The target is the C-terminal domain of a TetR family transcriptional regulator from an unclassified Pseudomonas. The site is a largely hydrophobic surface formed by helices, bordered by a loop carrying a glutamate and a phenylalanine.

Target sequence: MRHDDVRNTLVDILAEWALPFAQLVREGVASGEFRAGLDPDATARFLINALQGSVLRGKVDRTTEPFDDFLALAATLLRADA

The binder is a 114-residue nanobody, numbered sequentially, which starts as: QVQLVESGGGLVQVGGSLRLSCVVSGSSFLLSLIGWYRQAPGKRREMVADIFLFGLISYAGSVKGRFTISRDNAKKTSYLQMNNVKPEDTGVYYCRLKDADTYWGQGTQVTVSS

Folding the sequences together gives this model.
């Protein structure tokens, strides 16, 4: 089975990444690196949307700036000491 | 207080294999871009591999098919599996973590000998 079937549509990306992203949020909260009280599923949906938009925009503009912004802002949004 | 500690470097024969590890502390590791870079004497530090989350992976063309990057979130560790090594793979290998800032480890020496 090839991974390229999963990379080809926005729908497949959203479905494939939802559970891993929600688990990522849960792990961060449990470790104390992310702020307490985050809704893992809602936070994951928001972050996936932002990531997809950043990747798409980066491809259109041929730059990594949208992805770099995503990393920085997501870190700020999630960190426990906000 | 972010710290990255590389290990696993050393002497390896041409065609051999070596596994590098990078242990990260003081970071949210989970939502960070993790990469491996290398620098040969007199050359610029170059990207070898990057990994974000579970499947957003990139390799330098010179290592594609021979090296594999992976991560273990429970251990906050990234691995670089180096297979079928060549003399040109010799250099100091650095782990890089990027979020809002960029962090580097101290480096681990890999020397490929015939």
């Amino acid at each position: 089975m090839r991974h390229d079937d999963v990379r080809n549509t926005l729908v497949d990306i959203l479905a494939e990444w939802a559970l891993p992203f929600a688990q990522l949020v849960r792990e961060g909260v449990a470790s104390g690196e992310f702020r307490a009280g985050l809704d893992p599923d809602a936070t994951a949906r928001f972050l996936i949307n932002a990531l997809q938009g950043s990747v798409l925009r980066g491809k259109v503009d041929r730059t990594t700036e949208p992805f770099d912004d995503f990393l920085a802002l997501a870190a700020t949004l999630l960190r426990a000491d906000a | 207080q972010v710290q990255l500690v590389e290990s696993g470097g050393g002497l390896v024969q041409v065609g051999g294999s070596l596994r590098l590890s990078c242990v990260v502390s003081g970071s949210s590791f989970l939502l960070s871009l993790i990469g491996w870079y290398r620098q040969a004497p007199g050359k610029r530090r170059e990207m070898v591999a990057d990994i974000f989350l579970f499947g957003l992976i990139s390799y330098a063309g010179s290592v594609k098919g021979r090296f594999t990057i992976s991560r273990d979130n429970a251990k906050k560790t990234s691995y670089l599996q180096m297979n079928n090594v060549k003399p040109e793979d010799t250099g100091v290998y650095y782990c890089r973590l990027k979020d809002a800032d960029t962090y580097w480890g101290q480096g681990t020496q890999v020397t490929v000998s015939s």

All structures and outcomes here are computed, not measured in an assay. The starting design is the first lead, and each variant is made from and compared with the current lead.

Are L31R and A100L together likely to make the binder stickier toward the target? No, likely far less sticky. In the current lead, CDR1's Leu31 rests against the target's Phe21, Leu24 and Ala74, and CDR3's Ala100 against its Ala72. The variant cannot be placed reliably, so its contacts are unknown. A charged arginine may suit that oily patch poorly, but neither mutation is isolated.

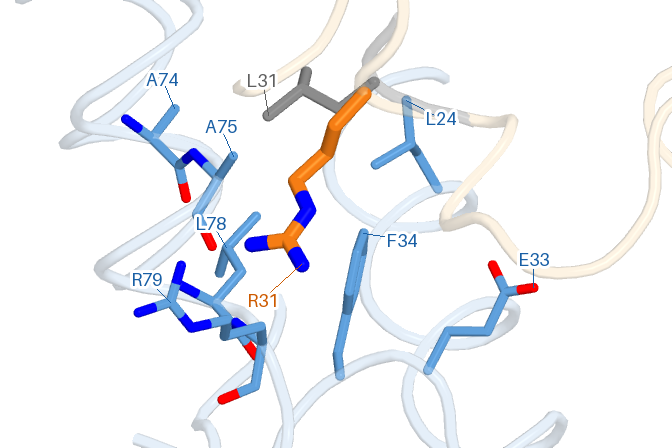
L31R, laid onto the earlier design's pose near target Leu24, Phe34 and Ala74, with the old side chain gray, the new one orange and target residues blue. Only one of the repeated predictions is pictured each time, with dashes for its possible hydrogen bonds; the discussion ignores those that don't recur across predictions.

Is this binder improved by F52V? It appears not; predicted binding worsens. CDR2's Phe52 nestles among the target's Leu51, Phe67, Phe70 and Leu71. With valine the binding position becomes uncertain, plausibly because this short side chain cannot fill the ring's space.

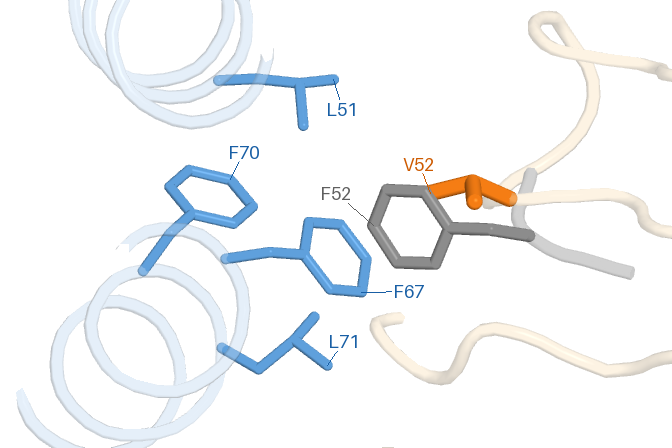
F52V with target Leu51, Phe67, Phe70 and Leu71.

Would you expect L53V with D99N to loosen this binder's hold on the target? No, it is predicted to tighten, and this variant becomes the current lead. In CDR2, Val53 keeps leucine's contacts with the target's Phe21 and Leu24 but gives up Trp17. In CDR3, Asn99 only grazes the target's Leu71 and Ala72, as aspartate did, while shedding a negative charge. The binder's Leu30 gains a backbone hydrogen bond to the target's Glu33, and its Leu31 trades target Ala74 for Leu47. Either mutation could be responsible.

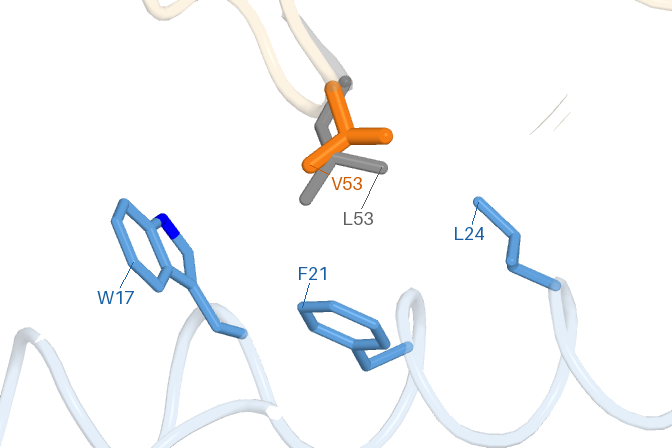
L53V with target Trp17, Phe21 and Leu24.

Is the variant with L30G and L56I a weaker or stronger partner for the target? Weaker, the prediction suggests. CDR1's Leu30 lies against the target's Leu24, Glu27, Glu33 and Phe34, whereas glycine merely brushes Leu24 and loses the backbone bond to Glu33. CDR2's Ile56 meets the target's Trp17 as leucine did. Position 30 therefore seems the likelier cause.

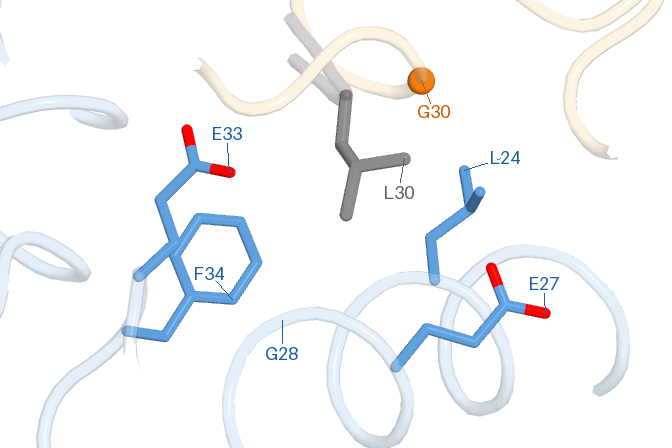
L30G with target Leu24, Glu27, Glu33 and Phe34.

Is F52M likely to make the binder stickier? No, likely much less sticky. The binder's Met52 still reaches the target's Phe67 and Leu71 but loses Leu51 and Phe70. A flexible hydrophobic chain apparently cannot replace a broad, flat ring here.

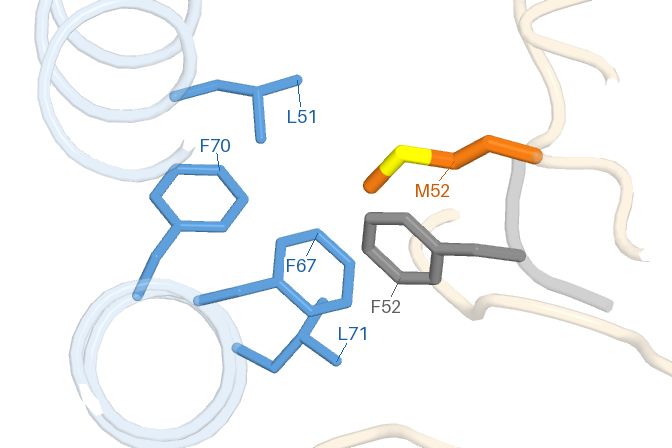
F52M with target Leu51, Phe67, Phe70 and Leu71.

Is this binder improved by F54M? It appears so in the prediction, and this variant becomes the current lead. CDR2's Phe54 touches the target's Pro20, Phe21 and Leu24; methionine keeps Pro20 and Phe21 and exchanges Leu24 for Trp17. Its flexibility may let it follow this helix more closely, with its sulfur-bearing chain beside the tryptophan ring.

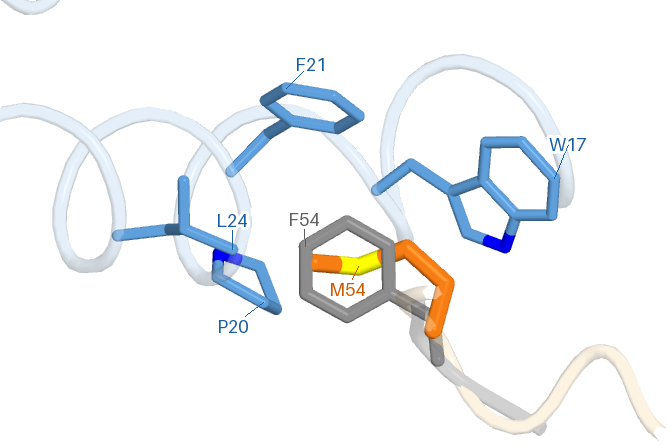
F54M with target Trp17, Pro20, Phe21 and Leu24.

Would you expect L30Q with V53L to loosen the binder's hold? Yes, the predicted hold loosens greatly. The binder's polar Gln30 touches only the target's Leu24, losing leucine's contacts with Glu27, Glu33 and Phe34, and the backbone bonds from binder positions 29 and 30 to Glu33 vanish. The restored Leu53 meets the target's Phe21 and Leu24 just as valine does. Lost grip on the target's loop is a plausible cause, though position 53 may contribute.

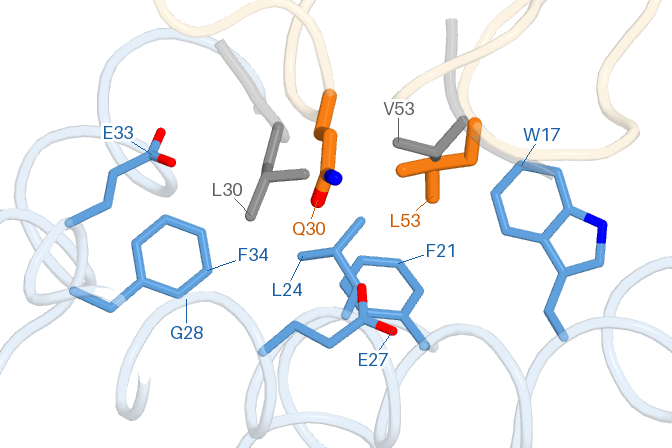
L30Q and V53L with target Phe21, Leu24, Glu27, Glu33 and Phe34.

Is the variant with L31F and L56I a weaker or stronger partner? Much weaker, by prediction. The binder's Phe31 keeps leucine's contacts with the target's Phe21 and Leu47 and adds Phe34, Phe70, Ala74 and Leu78, while Ile56 stays against target Trp17. However, the binder's Leu30 no longer rests on target Glu33. The ring may unsettle CDR1, but the contacts alone do not explain so large a drop.

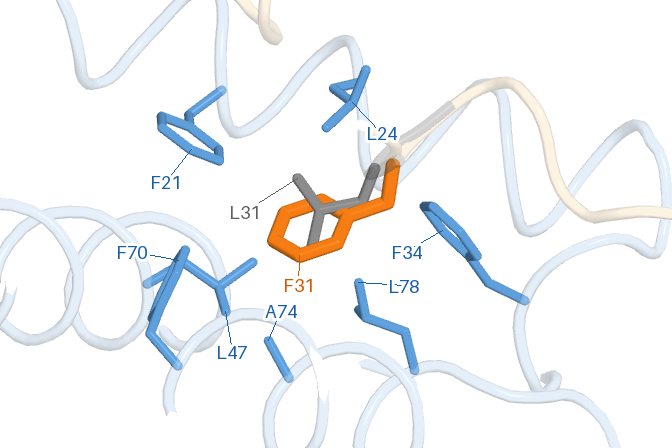
L31F with target Phe21, Phe34, Leu47, Phe70, Ala74 and Leu78.

Are L31I and K98L likely to make the binder stickier? No, likely far less sticky. The binder's Ile31 retains the target's Phe21 but swaps Leu47 for Phe34 and Leu78. In CDR3, Leu98 keeps target Leu71 but loses lysine's contact with the acidic Asp68, and binder Ala100 leaves target Ala72. Altered branching at 31 and lost charge at 98 could both matter.

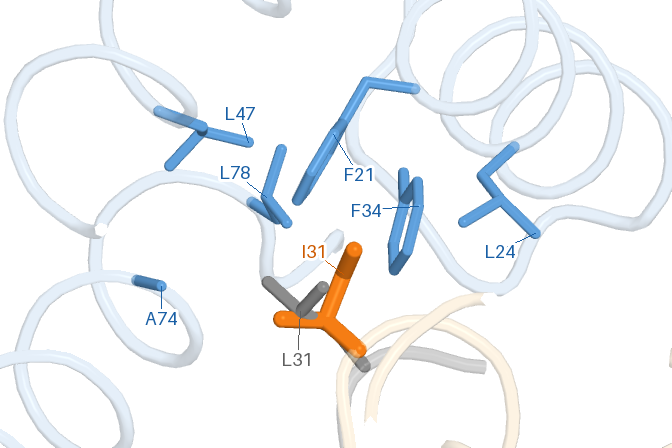
L31I with target Phe21, Phe34, Leu47 and Leu78.

Is this binder improved by N99M? It appears not; computed binding worsens. The binder's Asn99 skims the target's Leu71 and Ala72, and methionine skims only Leu71. Such faint contacts explain little, though a mostly exposed position would offer a hydrophobic chain no reward.

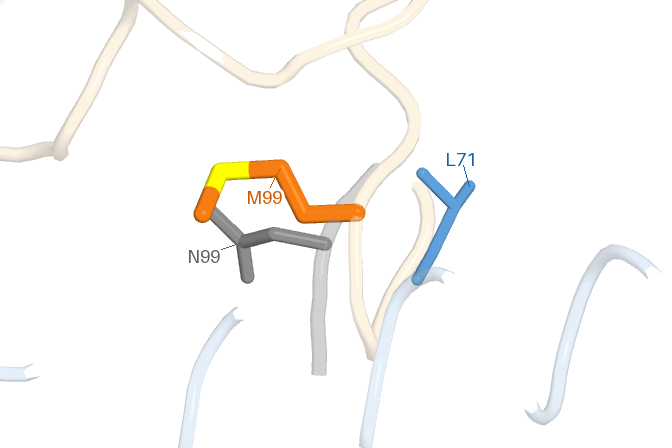
N99M with target Leu71.

Would you expect S28Y to loosen the binder's hold? No, the predicted hold is about unchanged, and the current lead stays. CDR1's Ser28 hydrogen-bonds to the target's Glu33, whereas tyrosine lies against its Phe34, Ala75 and Arg79. The new packing may roughly offset what is lost.

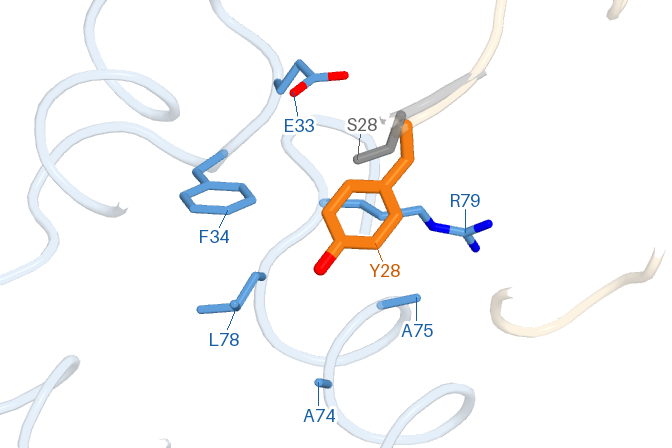
S28Y with target Glu33, Phe34, Ala75 and Arg79.

Is the variant with M54V and A100F a weaker or stronger partner? Far weaker, the prediction indicates. The binder's Val54 keeps the target's Pro20 and Phe21 but falls short of Trp17. Its Phe100 only grazes target Ala72 and Arg79, where alanine sat against Ala72. CDR1's backbone bonds to target Glu33 also disappear. Shorter reach at 54, excess bulk at 100, or both may shift the binder.

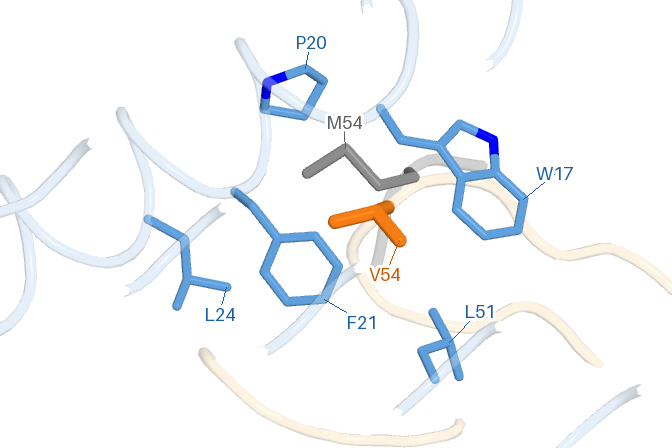
M54V with target Trp17, Pro20 and Phe21.

Is F52V, now made in the current lead, likely to make the binder stickier? No, likely far less sticky. Of the target's Leu51, Phe67, Phe70 and Leu71, valine retains just a faint touch on Phe67. The binder's Met54 also loses target Trp17, Pro20 and Phe21, suggesting that the ring at 52 helps seat the rest of CDR2.

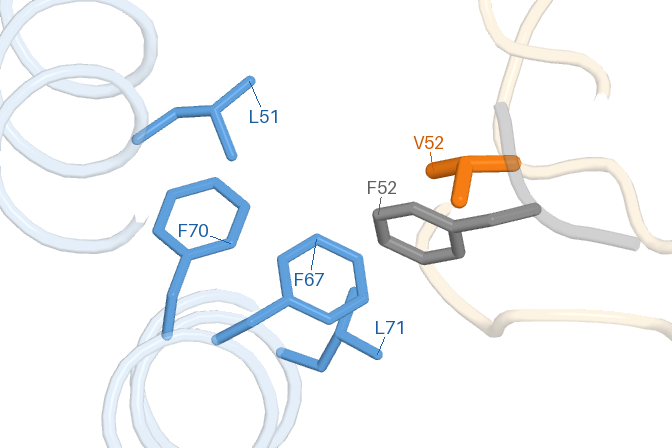
F52V with target Leu51, Phe67, Phe70 and Leu71.

Is this binder improved by S28A with L33I? It appears not; predicted binding worsens sharply. In the current lead, binder Ser28 bonds to target Glu33, and CDR1's Leu33 lightly touches target Phe67 and Leu71. The variant has no dependable modelled position. Since tyrosine at 28 gives up the same bond at no clear cost, suspicion leans toward isoleucine's different branching, without proof.

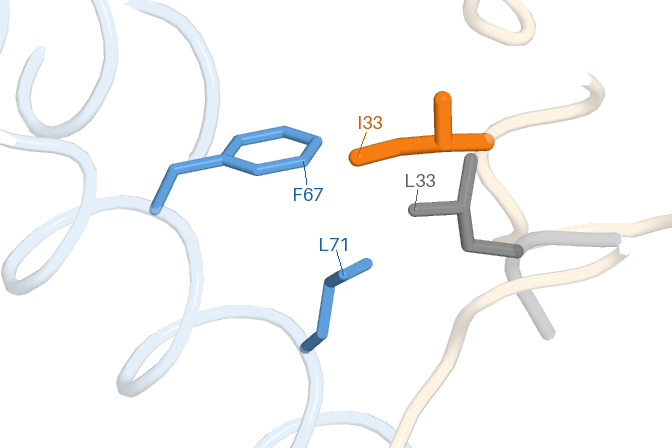
L33I with target Phe67 and Leu71.

Would you expect S28P with F29W to loosen the binder's hold? No, it is predicted to tighten, and this variant becomes the current lead. The binder's Pro28 forfeits serine's hydrogen bond and only brushes the target's Glu33, while CDR1's Trp29 keeps phenylalanine's backbone bond to that glutamate. These contacts do not explain the gain. Proline may stiffen CDR1 in a useful shape, but the mutations are not tested separately.

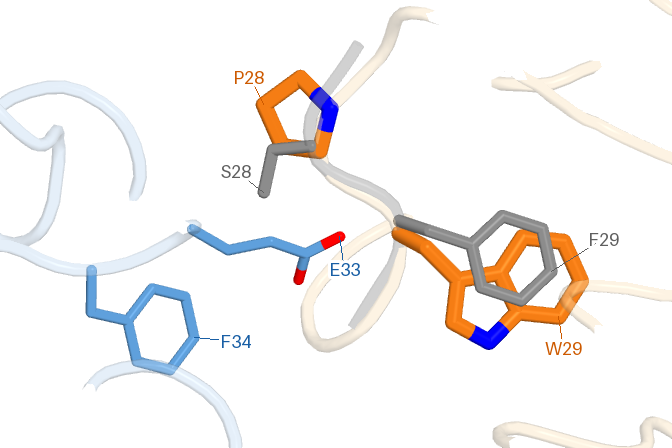
S28P and F29W with target Glu33 and Phe34.

Is the variant with L30I and L33Y a weaker or stronger partner? Much weaker, as modelled. The binder's Ile30 preserves leucine's contacts, and its Tyr33 meets the target's Phe67 as Leu33 does. The losses lie elsewhere: binder Leu31 leaves target Leu47, Phe52 leaves Phe70, and Val53 leaves Phe21. The changed shapes may nudge these neighbors out of place.

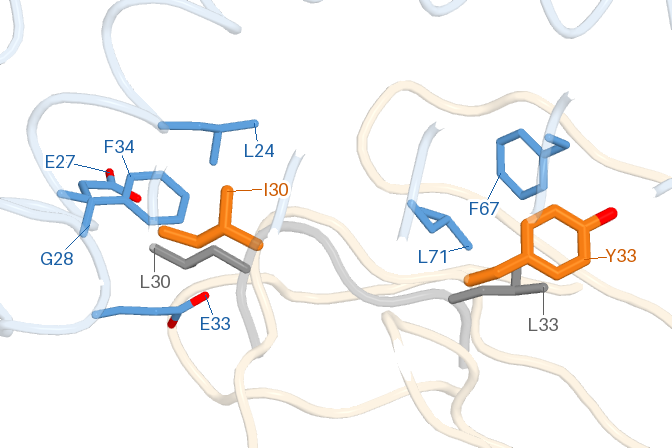
L30I and L33Y with target Leu24, Glu27, Glu33, Phe34 and Phe67.

Are L33M and K98H likely to make the binder stickier? No, likely far less sticky. The binder's Met33 keeps leucine's contact with target Phe67. Its His98 still touches target Leu71, but lysine's salt bridge to target Asp68 becomes a hydrogen bond. Histidine is mostly uncharged at neutral pH, so lost attraction is a plausible cause, although Met33 may share the blame.

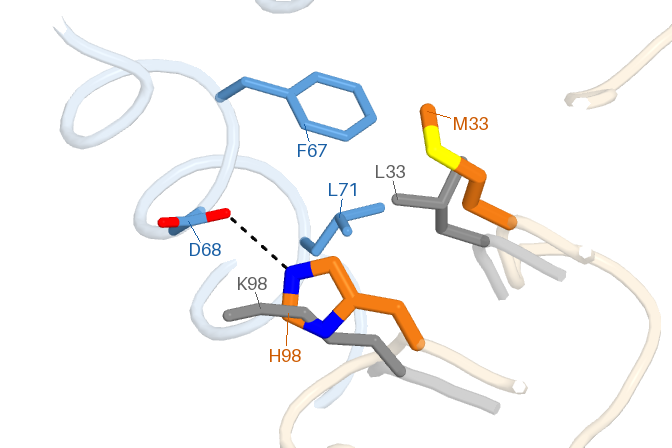
K98H and L33M with target Phe67, Asp68 and Leu71.

The best design overall carries S28P, F29W, L53V, F54M and D99N. It is predicted to bind far better than the start, with a confidently modelled interface.

Final sequence: QVQLVESGGGLVQVGGSLRLSCVVSGSPWLLSLIGWYRQAPGKRREMVADIFVMGLISYAGSVKGRFTISRDNAKKTSYLQMNNVKPEDTGVYYCRLKNADTYWGQGTQVTVSS

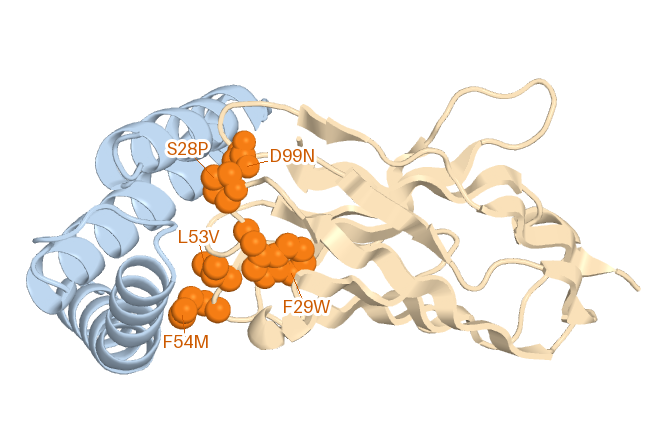
The final complex, with the target pale blue, the binder pale orange and side chains that differ from the start as orange spheres.

For this target, the predictions favor well-fitted hydrophobic side chains flanked by polar anchors. The clearest preferences are in CDR2: phenylalanine at binder position 52, among target Leu51, Phe67, Phe70 and Leu71, and flexible methionine at 54, along target Trp17, Pro20 and Phe21. Val53 and Leu56 complete that surface.

Evidence from paired mutations favors keeping leucines at binder positions 30, 31 and 33, with the backbone of 29 and 30 bonded to target Glu33. It also supports Pro28 with Trp29, a positively charged lysine at 98 facing target Asp68, and a small alanine at 100. The predictions argue against valine or methionine at 52, methionine at 99, and assuming that a bulkier side chain with more contacts will bind better.